Binder design against a Deinococcus DinB-like protein

The starting design is a 68-residue minibinder that lays its second and third helices against a largely helical face of the target, a DinB-like domain-containing protein from Deinococcus. Every structure and outcome described here is a computational prediction rather than a measurement.

Target sequence: MTTPSEPSQGTRVLVAFGETQPEMLAELHKAFGRFEEGVRGSQDHWLQAPSEGRWSPAQVAEHVLLVNENVGRLVALLLSDKALRPMERTPGHTQDGRRLAPANLEPSAGQPWEALSARWEASHAQLTGVGERLAAADLGRVAYHPFLGDLDAHDWFRMVTYHIRHHRRQLEEGQ

Starting design: MKFNFSIEELKLFLSKSADKNDDDLKEKLKDIAEEEYESGEIDSEEYTIHMIIIARFFNGKESFLDYV

A model of the two together, with the target as the first chain:
């Protein structure tokens, strides 16, 4: 039985991050470059959280990297013919007006950018590679997102761009 | 930075004043809509409409005028 994606305004806006495969790749590349500008602009306060309970720029960058790596693998799986394992459909949680990251996507206490940068470049290359295959996606294949519901490969890929853009603004808030 | 367009004002601005090749304008308009949504100045429906109109205009799609 095919269950429609849970309705959300977020999934409708995801199309703004590319309706076609070339557009989705272009948006991803722009988001990567702008995030890197934010990283460079944050080096003088890299390990300093802007307030109690907030992530430092280092932690924001590590979180984005972890998401990019995990979603890159998930999109690759959705683009394959491998069987999809059932996933728990546990809704995400919000605390103090913020969405909580799953435990496996929480950053460490912070690492210098030089410790992350090779993985950052590798994740960009992996996402580019899966992005080149998006035109062939079977959009009936979906994976559950705790806040957005069932997303196909196109919407998971678009989510990466949205997520990078969101956290780039977080870096800039910490100036 | 704050840039408060209604949906109809955005359509009018894009159709009369914007260059589809102006990438800096595209990114600025997207940032403003995202910031207004995250601050609560616009709701998710307004945000979605603004973002899709911006994306379609700068991708050369005439349908940006028809999006509600």
């Amino acid at each position: 039985m095919t269950t429609p994606s849970e309705p959300s305004q977020g999934t409708r806006v995801l199309v703004a991050f590319g309706e076609t495969q070339p557009e989705m790749l272009a948006e991803l590349h722009k988001a990567f470059g702008r995030f890197e500008e934010g990283v460079r602009g944050s080096q003088d306060h890299w390990l300093q959280a802007p307030s109690e309970g907030r992530w430092s720029p280092a932690q924001v960058a590590e979180h984005v990297l972890l998401v990019n790596e995990n979603v890159g693998r998930l999109v690759a799986l959705l683009l394959s013919d491998k069987a999809l394992r059932p996933m728990e459909r546990t809704p995400g949680h919000t605390q103090d007006g913020r969405r909580l990251a799953p435990a496996n996507l929480e950053p460490s206490a912070g690492q210098p950018w030089e410790a992350l940068s090779a993985r950052w470049e590798a994740s960009h290359a992996q996402l580019t590679g899966v992005g080149e295959r998006l035109a062939a996606a079977d959009l009936g294949r979906v994976a559950y997102h705790p806040f957005l519901g069932d997303l196909d490969a196109h919407d998971w890929f678009r989510m990466v761009t949205y997520h990078i853009r969101h956290h780039r603004r977080q870096l800039e808030e910490g100036q | 930075m704050k840039f408060n367009f209604s949906i109809e004002e955005l359509k009018l601005f894009l159709s009369k004043s914007a260059d589809k090749n102006d990438d800096d304008l595209k990114e600025k308009l997207k940032d403003i809509a995202e910031e207004e949504y995250e601050s609560g100045e616009i709701d998710s429906e307004e945000y979605t409409i603004h973002m899709i109109i911006i994306a379609r205009f700068f991708n050369g799609k005439e349908s940006f005028l028809d999006y509600v």

The binder's second helix is rich in acidic residues and faces the target's Lys30, Arg34, Arg165, Arg168 and Arg169. Its third helix covers the target's nonpolar Val13, Ala16 and Phe17, while binder Arg56 and Lys61 pair with target Glu19. Each round alters the running best, initially this design, and is compared with it. Substitutions always refer to the binder.

Round 1 makes Glu27Asn, in the second helix, and predicted binding is greatly reduced. Binder Glu27 forms a salt bridge with target Arg165 and rests against target Lys30, although it also lies near the target's own Glu27. The variant cannot be placed with confidence, so one can only infer that this version of the binder depends on the charge pair.

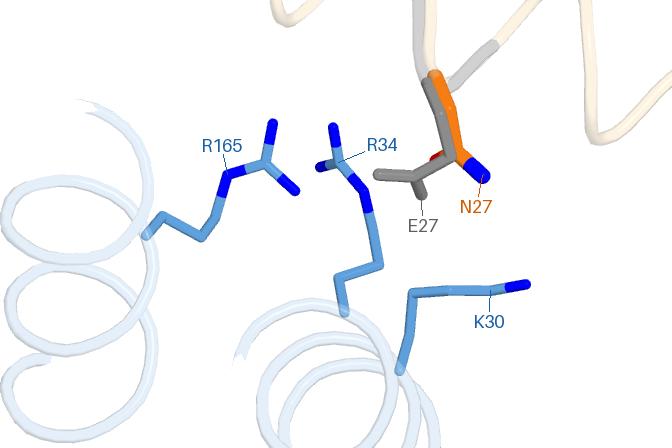
Glu27Asn overlaid on the earlier pose, with the old side chain in gray, the new in orange, and target Lys30, Arg34 and Arg165 in blue. Throughout, dashed lines are the polar contacts of just the one model drawn; the discussion ignores those that don't recur across predictions.

Round 2 combines Glu27Met with Glu38Asp, and the result is far inferior by the score. Methionine cannot form the salt bridge to target Arg165, and the shorter aspartate may fall short of target His166 and Arg169, which binder Glu38 reaches. No reliable pose emerges, and the two effects cannot be separated.

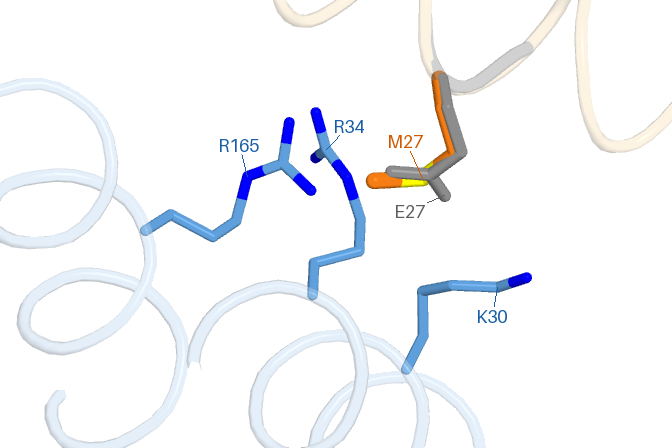
Glu27Met superimposed on the earlier pose, beside target Lys30, Arg34 and Arg165.

In round 3, Tyr47Met and Ile52Met in the third helix make the design much more likely to bind, by the model. Binder Tyr47 packs against target Val13, whereas Met47 also reaches Phe17 and Tyr162. Binder Ile52 only grazes target Ala16, whereas Met52 lies across Val15, Ala16 and Glu19. Flexible nonpolar side chains plausibly fit this surface well, though neither can be credited alone. Both are carried forward.

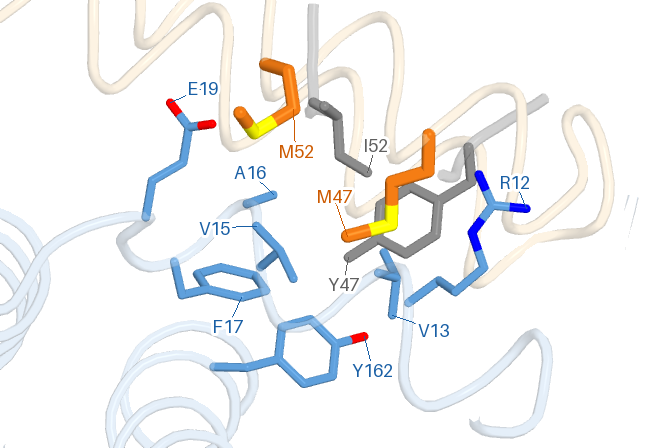
Tyr47Met and Ile52Met among target Val13, Val15, Ala16, Phe17, Glu19 and Tyr162.

Asp23His, in round 4, sharply reduces predicted binding. Binder Asp23, in the second helix, pairs with target Lys30, and a bulkier, mostly neutral histidine is unlikely to replace that salt bridge. The variant's placement is uncertain.

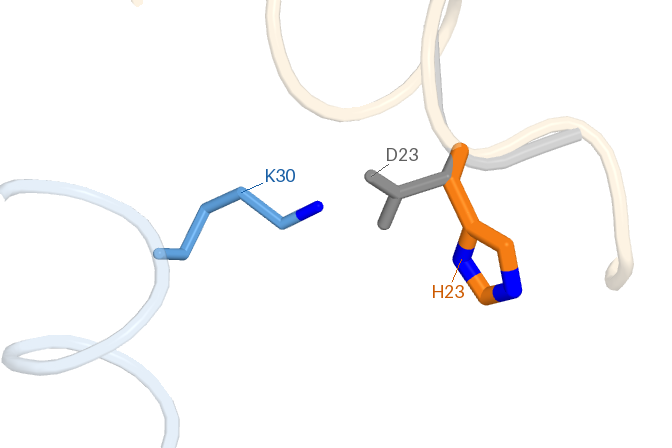
Asp23His laid onto the earlier pose, next to target Lys30.

Round 5 introduces Glu34Trp, Met51Phe and Met52Arg, which together are far inferior by the score. Binder Glu34 bridges target Arg165 and Arg169, while the methionines cover the patch around target Ala16. Lost charge pairs, crowding by rigid rings or a charge on nonpolar surface could each be responsible, and there is no dependable pose to distinguish them.

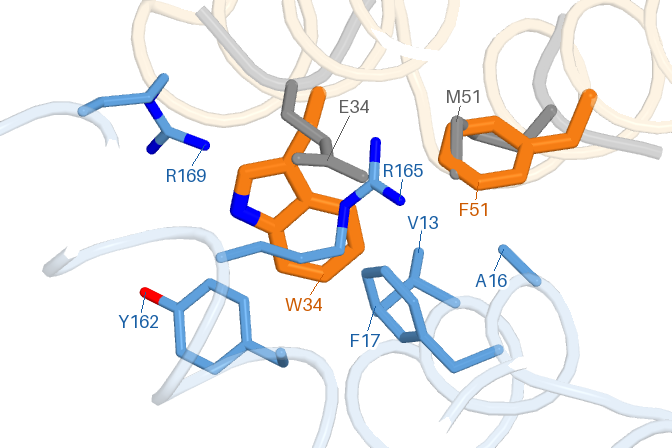
Glu34Trp and Met51Phe with target Val13, Ala16, Phe17, Tyr162, Arg165 and Arg169.

Round 6 makes Glu34Leu alone, and the design is much less likely to bind, by the model. Leucine still touches target Tyr162 and Arg165, but gives up the salt bridges to Arg165 and Arg169 and the contact with Phe17. Binder Asp31 also loses its hold on target Arg169. Nonpolar packing appears to be a poor exchange for a carboxylate between these arginines.

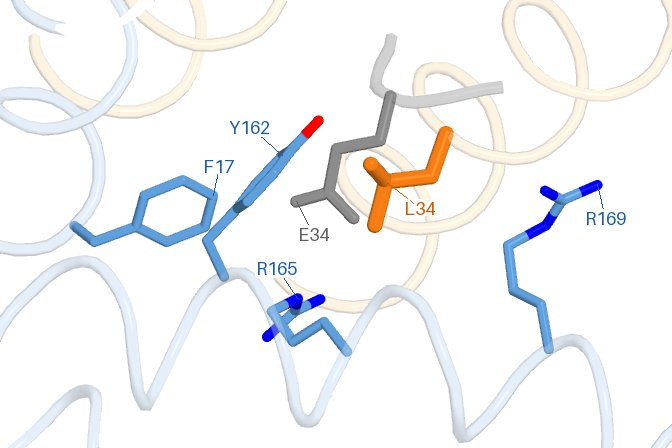
Glu34Leu near target Phe17, Tyr162, Arg165 and Arg169.

With Lys30Glu in round 7, predicted binding is greatly reduced. Binder Lys30, in the second helix, pairs with target Glu27 while lying against the like-charged Arg165. Reversing its charge might suit the arginine, but probably sets up repulsion with target Glu27 and the binder's neighboring acids. The model settles on no clear pose.

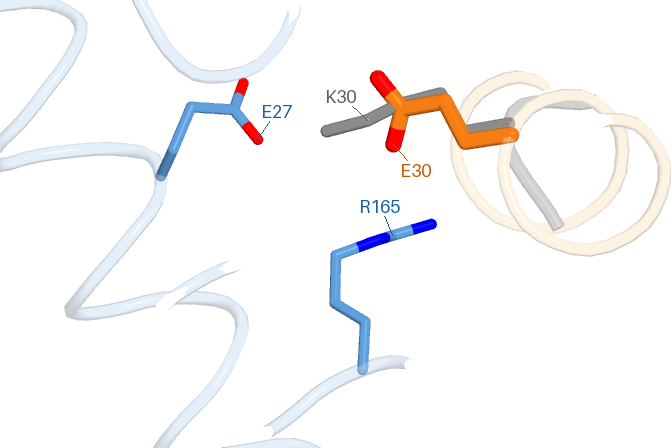
Lys30Glu overlaid on the earlier pose, with target Glu27 and Arg165.

Round 8 pairs Asp23Glu with Glu35Lys and is far inferior by the score. The first lengthens the acid that meets target Lys30, and the second puts a positive charge where binder Glu35 rests against target Arg169. Repulsion from that arginine is a reasonable guess, but the pose is unreliable and neither substitution is isolated.

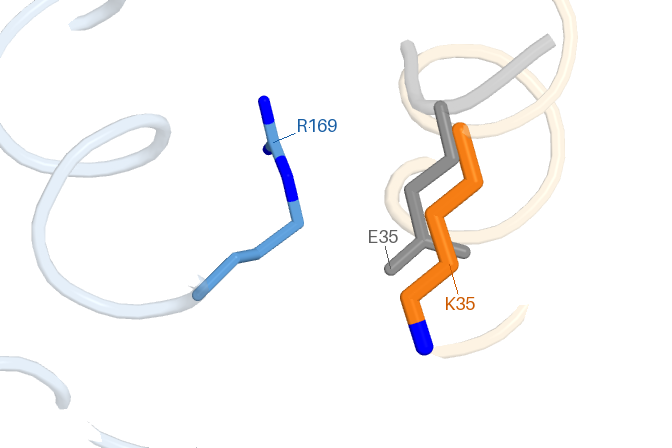
Glu35Lys superimposed on the earlier pose, beside target Arg169.

Glu27Leu, in round 9, leaves the design much less likely to bind, by the model. Binder Glu27 here lies against target Lys30 and Arg34 and pairs with Arg165. Leucine offers these basic groups neither charge nor hydrogen bonds, which may explain why the variant cannot be positioned reliably.

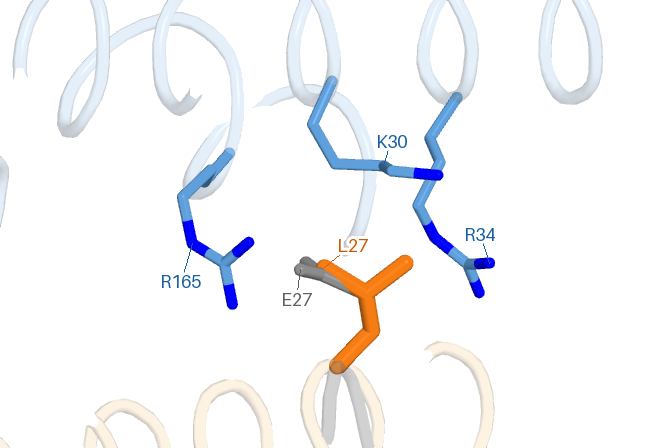
Glu27Leu laid onto the earlier pose, among target Lys30, Arg34 and Arg165.

Round 10 makes Lys30Met, and predicted binding is improved. Methionine keeps the packing against target Arg165 without bringing a like charge to it, at the cost of the salt bridge to target Glu27. Among other shifts, binder Glu27 and Glu35 gain salt bridges to target Arg168 and Arg169, respectively. Taken with round 7, this suggests that a neutral side chain best suits a position flanked by opposite charges. Met30 joins the running best.

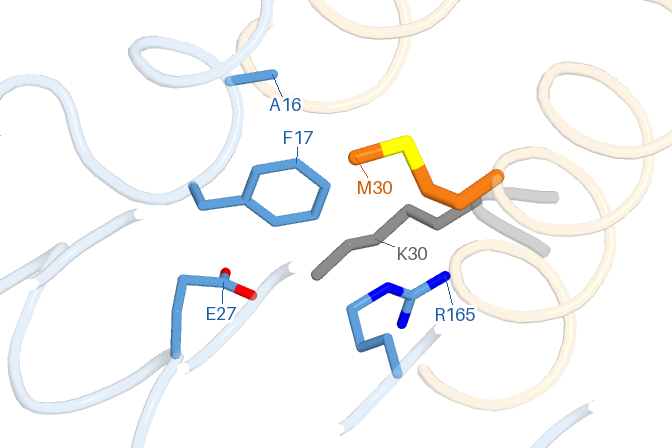
Lys30Met with target Ala16, Phe17, Glu27 and Arg165.

Round 11 combines Glu27Asn, Ser44Gln and Met47Phe, and the design is superior by the score. Binder Asn27 replaces salt bridges to target Arg165 and Arg168 with hydrogen bonds and no longer presents a like charge to target Glu27. In the third helix, where Ser44 has no stable contact by this stage, Gln44 lies against target Gln9 and Gly10 and hydrogen-bonds to the Gly10 backbone. Binder Phe47 touches target Val13 and Tyr162, where Met47 has come to touch only Val13.

All three are kept, and their contributions cannot be separated. The contrast with round 1 suggests that the effect of Asn27 depends on its surroundings, perhaps because binder Lys30 is no longer there to need a neighboring acid.

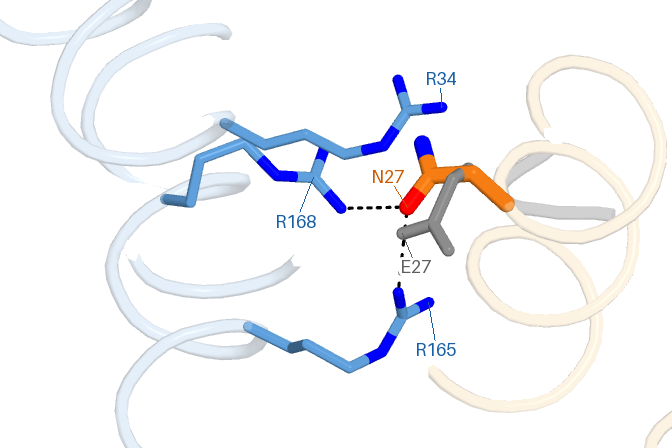
Glu27Asn with target Arg34, Arg165 and Arg168.

Lys26Ser and Val68Asn, in round 12, leave predicted binding essentially unchanged and are not kept. Serine loses both the salt bridge from binder Lys26 to target Glu27 and its unfavorable proximity to target Lys30, effects that may cancel. The binder's terminal residue 68 makes no lasting contact in either form.

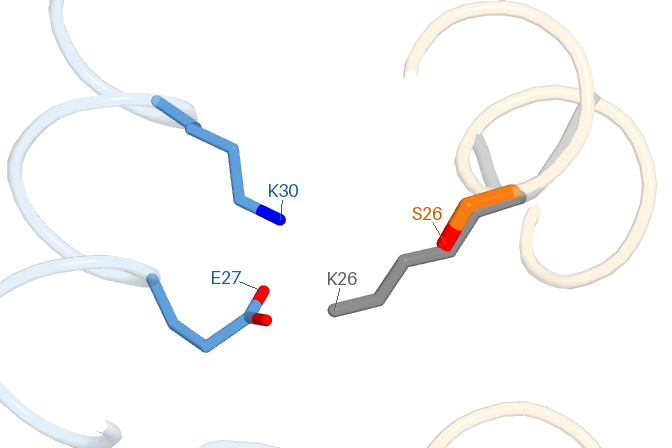
Lys26Ser near target Glu27 and Lys30.

Round 13 makes Gln44Lys, which is about equal by the score. Lysine still touches target Gly10 but loses the backbone hydrogen bond and the contact with Gln9. Those interactions seem to contribute little, and Gln44 stays.

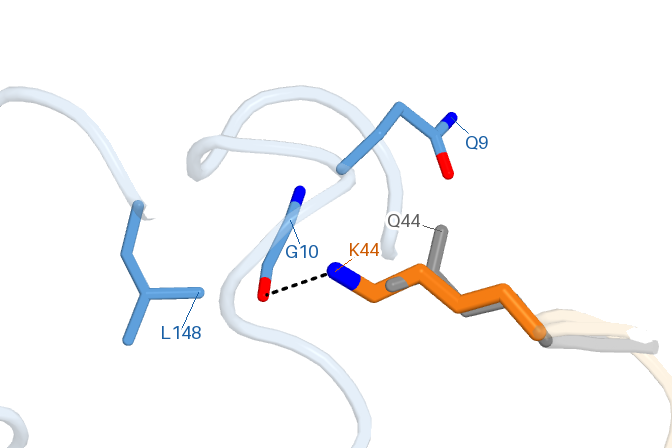
Gln44Lys with target Gln9, Gly10 and Leu148.

With Val68Asn alone in round 14, the design is about as likely to bind, by the model. Neither side chain engages the target, consistent with a chain end outside the interface. The running best stands.

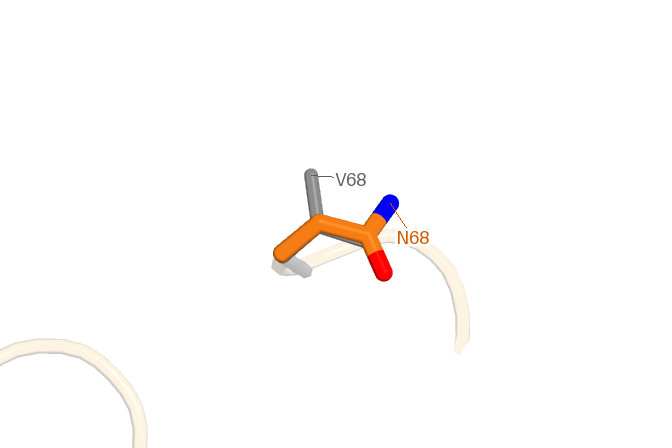
Val68Asn, with no target residue close enough to be drawn.

Round 15 introduces Thr48Ala and Met52Ile, and predicted binding is effectively unchanged. Binder Ala48 keeps the threonine's contacts with target Arg12 and Val13, while Ile52 retains target Ala16 and exchanges Val15 for Arg12. Binder Glu45 and Tyr67 also pick up target Arg12, possibly offsetting losses along the second helix. Methionine thus seems dispensable at position 52 in this setting, but the pair is not adopted.

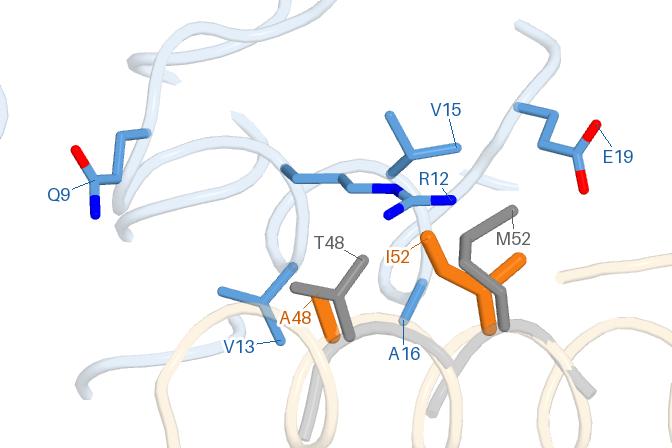
Thr48Ala and Met52Ile near target Arg12, Val13, Val15 and Ala16.

Glu45Arg, in round 16, is neither clearly superior nor inferior by the score. Binder Glu45, in the third helix, only brushes target Gln9, and arginine finds no stable partner. Charge probably matters little at so peripheral a position, and Glu45 remains.

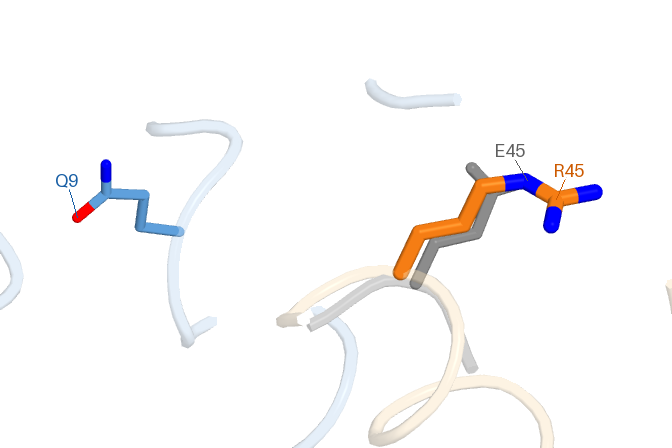
Glu45Arg beside target Gln9.

Round 17 combines Glu45Ser, Thr48Ala and Asn59Arg, and predicted binding is reduced. Binder Ser45 hydrogen-bonds to target Arg12, and Ala48 keeps its packing. Where binder Asn59 simply touches target Glu23, Arg59 forms salt bridges with Glu23 and Glu27 and a hydrogen bond to the Ala16 backbone. However, binder Asp23 loses target Lys30, and binder Asn27 loses its hydrogen bond to target Arg168. These losses may outweigh the gains, though the contacts do not settle the cause.

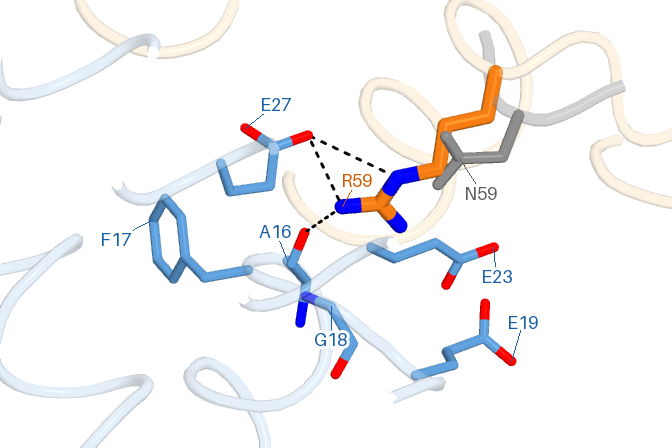
Asn59Arg with target Ala16, Glu19, Glu23 and Glu27.

The best design overall is that of round 11, which differs from the start by Glu27Asn, Lys30Met, Ser44Gln, Tyr47Phe and Ile52Met. Its predicted binding is greatly improved over the start, and its interface is modelled with confidence.

Final design: MKFNFSIEELKLFLSKSADKNDDDLKNKLMDIAEEEYESGEIDQEEFTIHMMIIARFFNGKESFLDYV

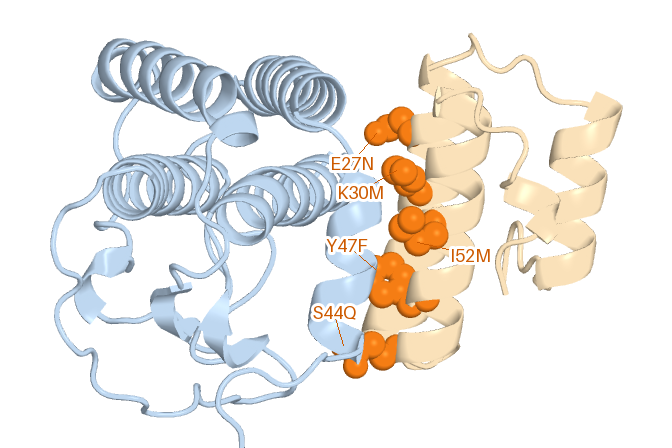
The final complex, with the target in pale blue, the binder in pale orange and the side chains that differ from the start as orange spheres.

For this target, the predictions favor an acidic second helix beside a nonpolar patch on the third. Binder Glu34 should meet target Arg165 and Arg169, and Asp23 should meet target Lys30 and Arg34. Binder Asp31, Glu35 and Glu38 complete this acidic face, although none is varied alone. Binder position 30 does best with neutral methionine, and position 27 with a polar partner for the arginines: glutamate or, in the final context, asparagine. Nonpolar side chains at binder positions 47, 51 and 52 cover target Val13, Val15, Ala16, Phe17 and Tyr162, while positions 44, 45 and 68 appear tolerant.

The predictions argue against nonpolar residues at binder positions 27 and 34, histidine at 23 and an acid at 30. Less certainly, since these appear only in combination, they disfavor lysine at 35, phenylalanine at 51 and arginine at 52 or 59.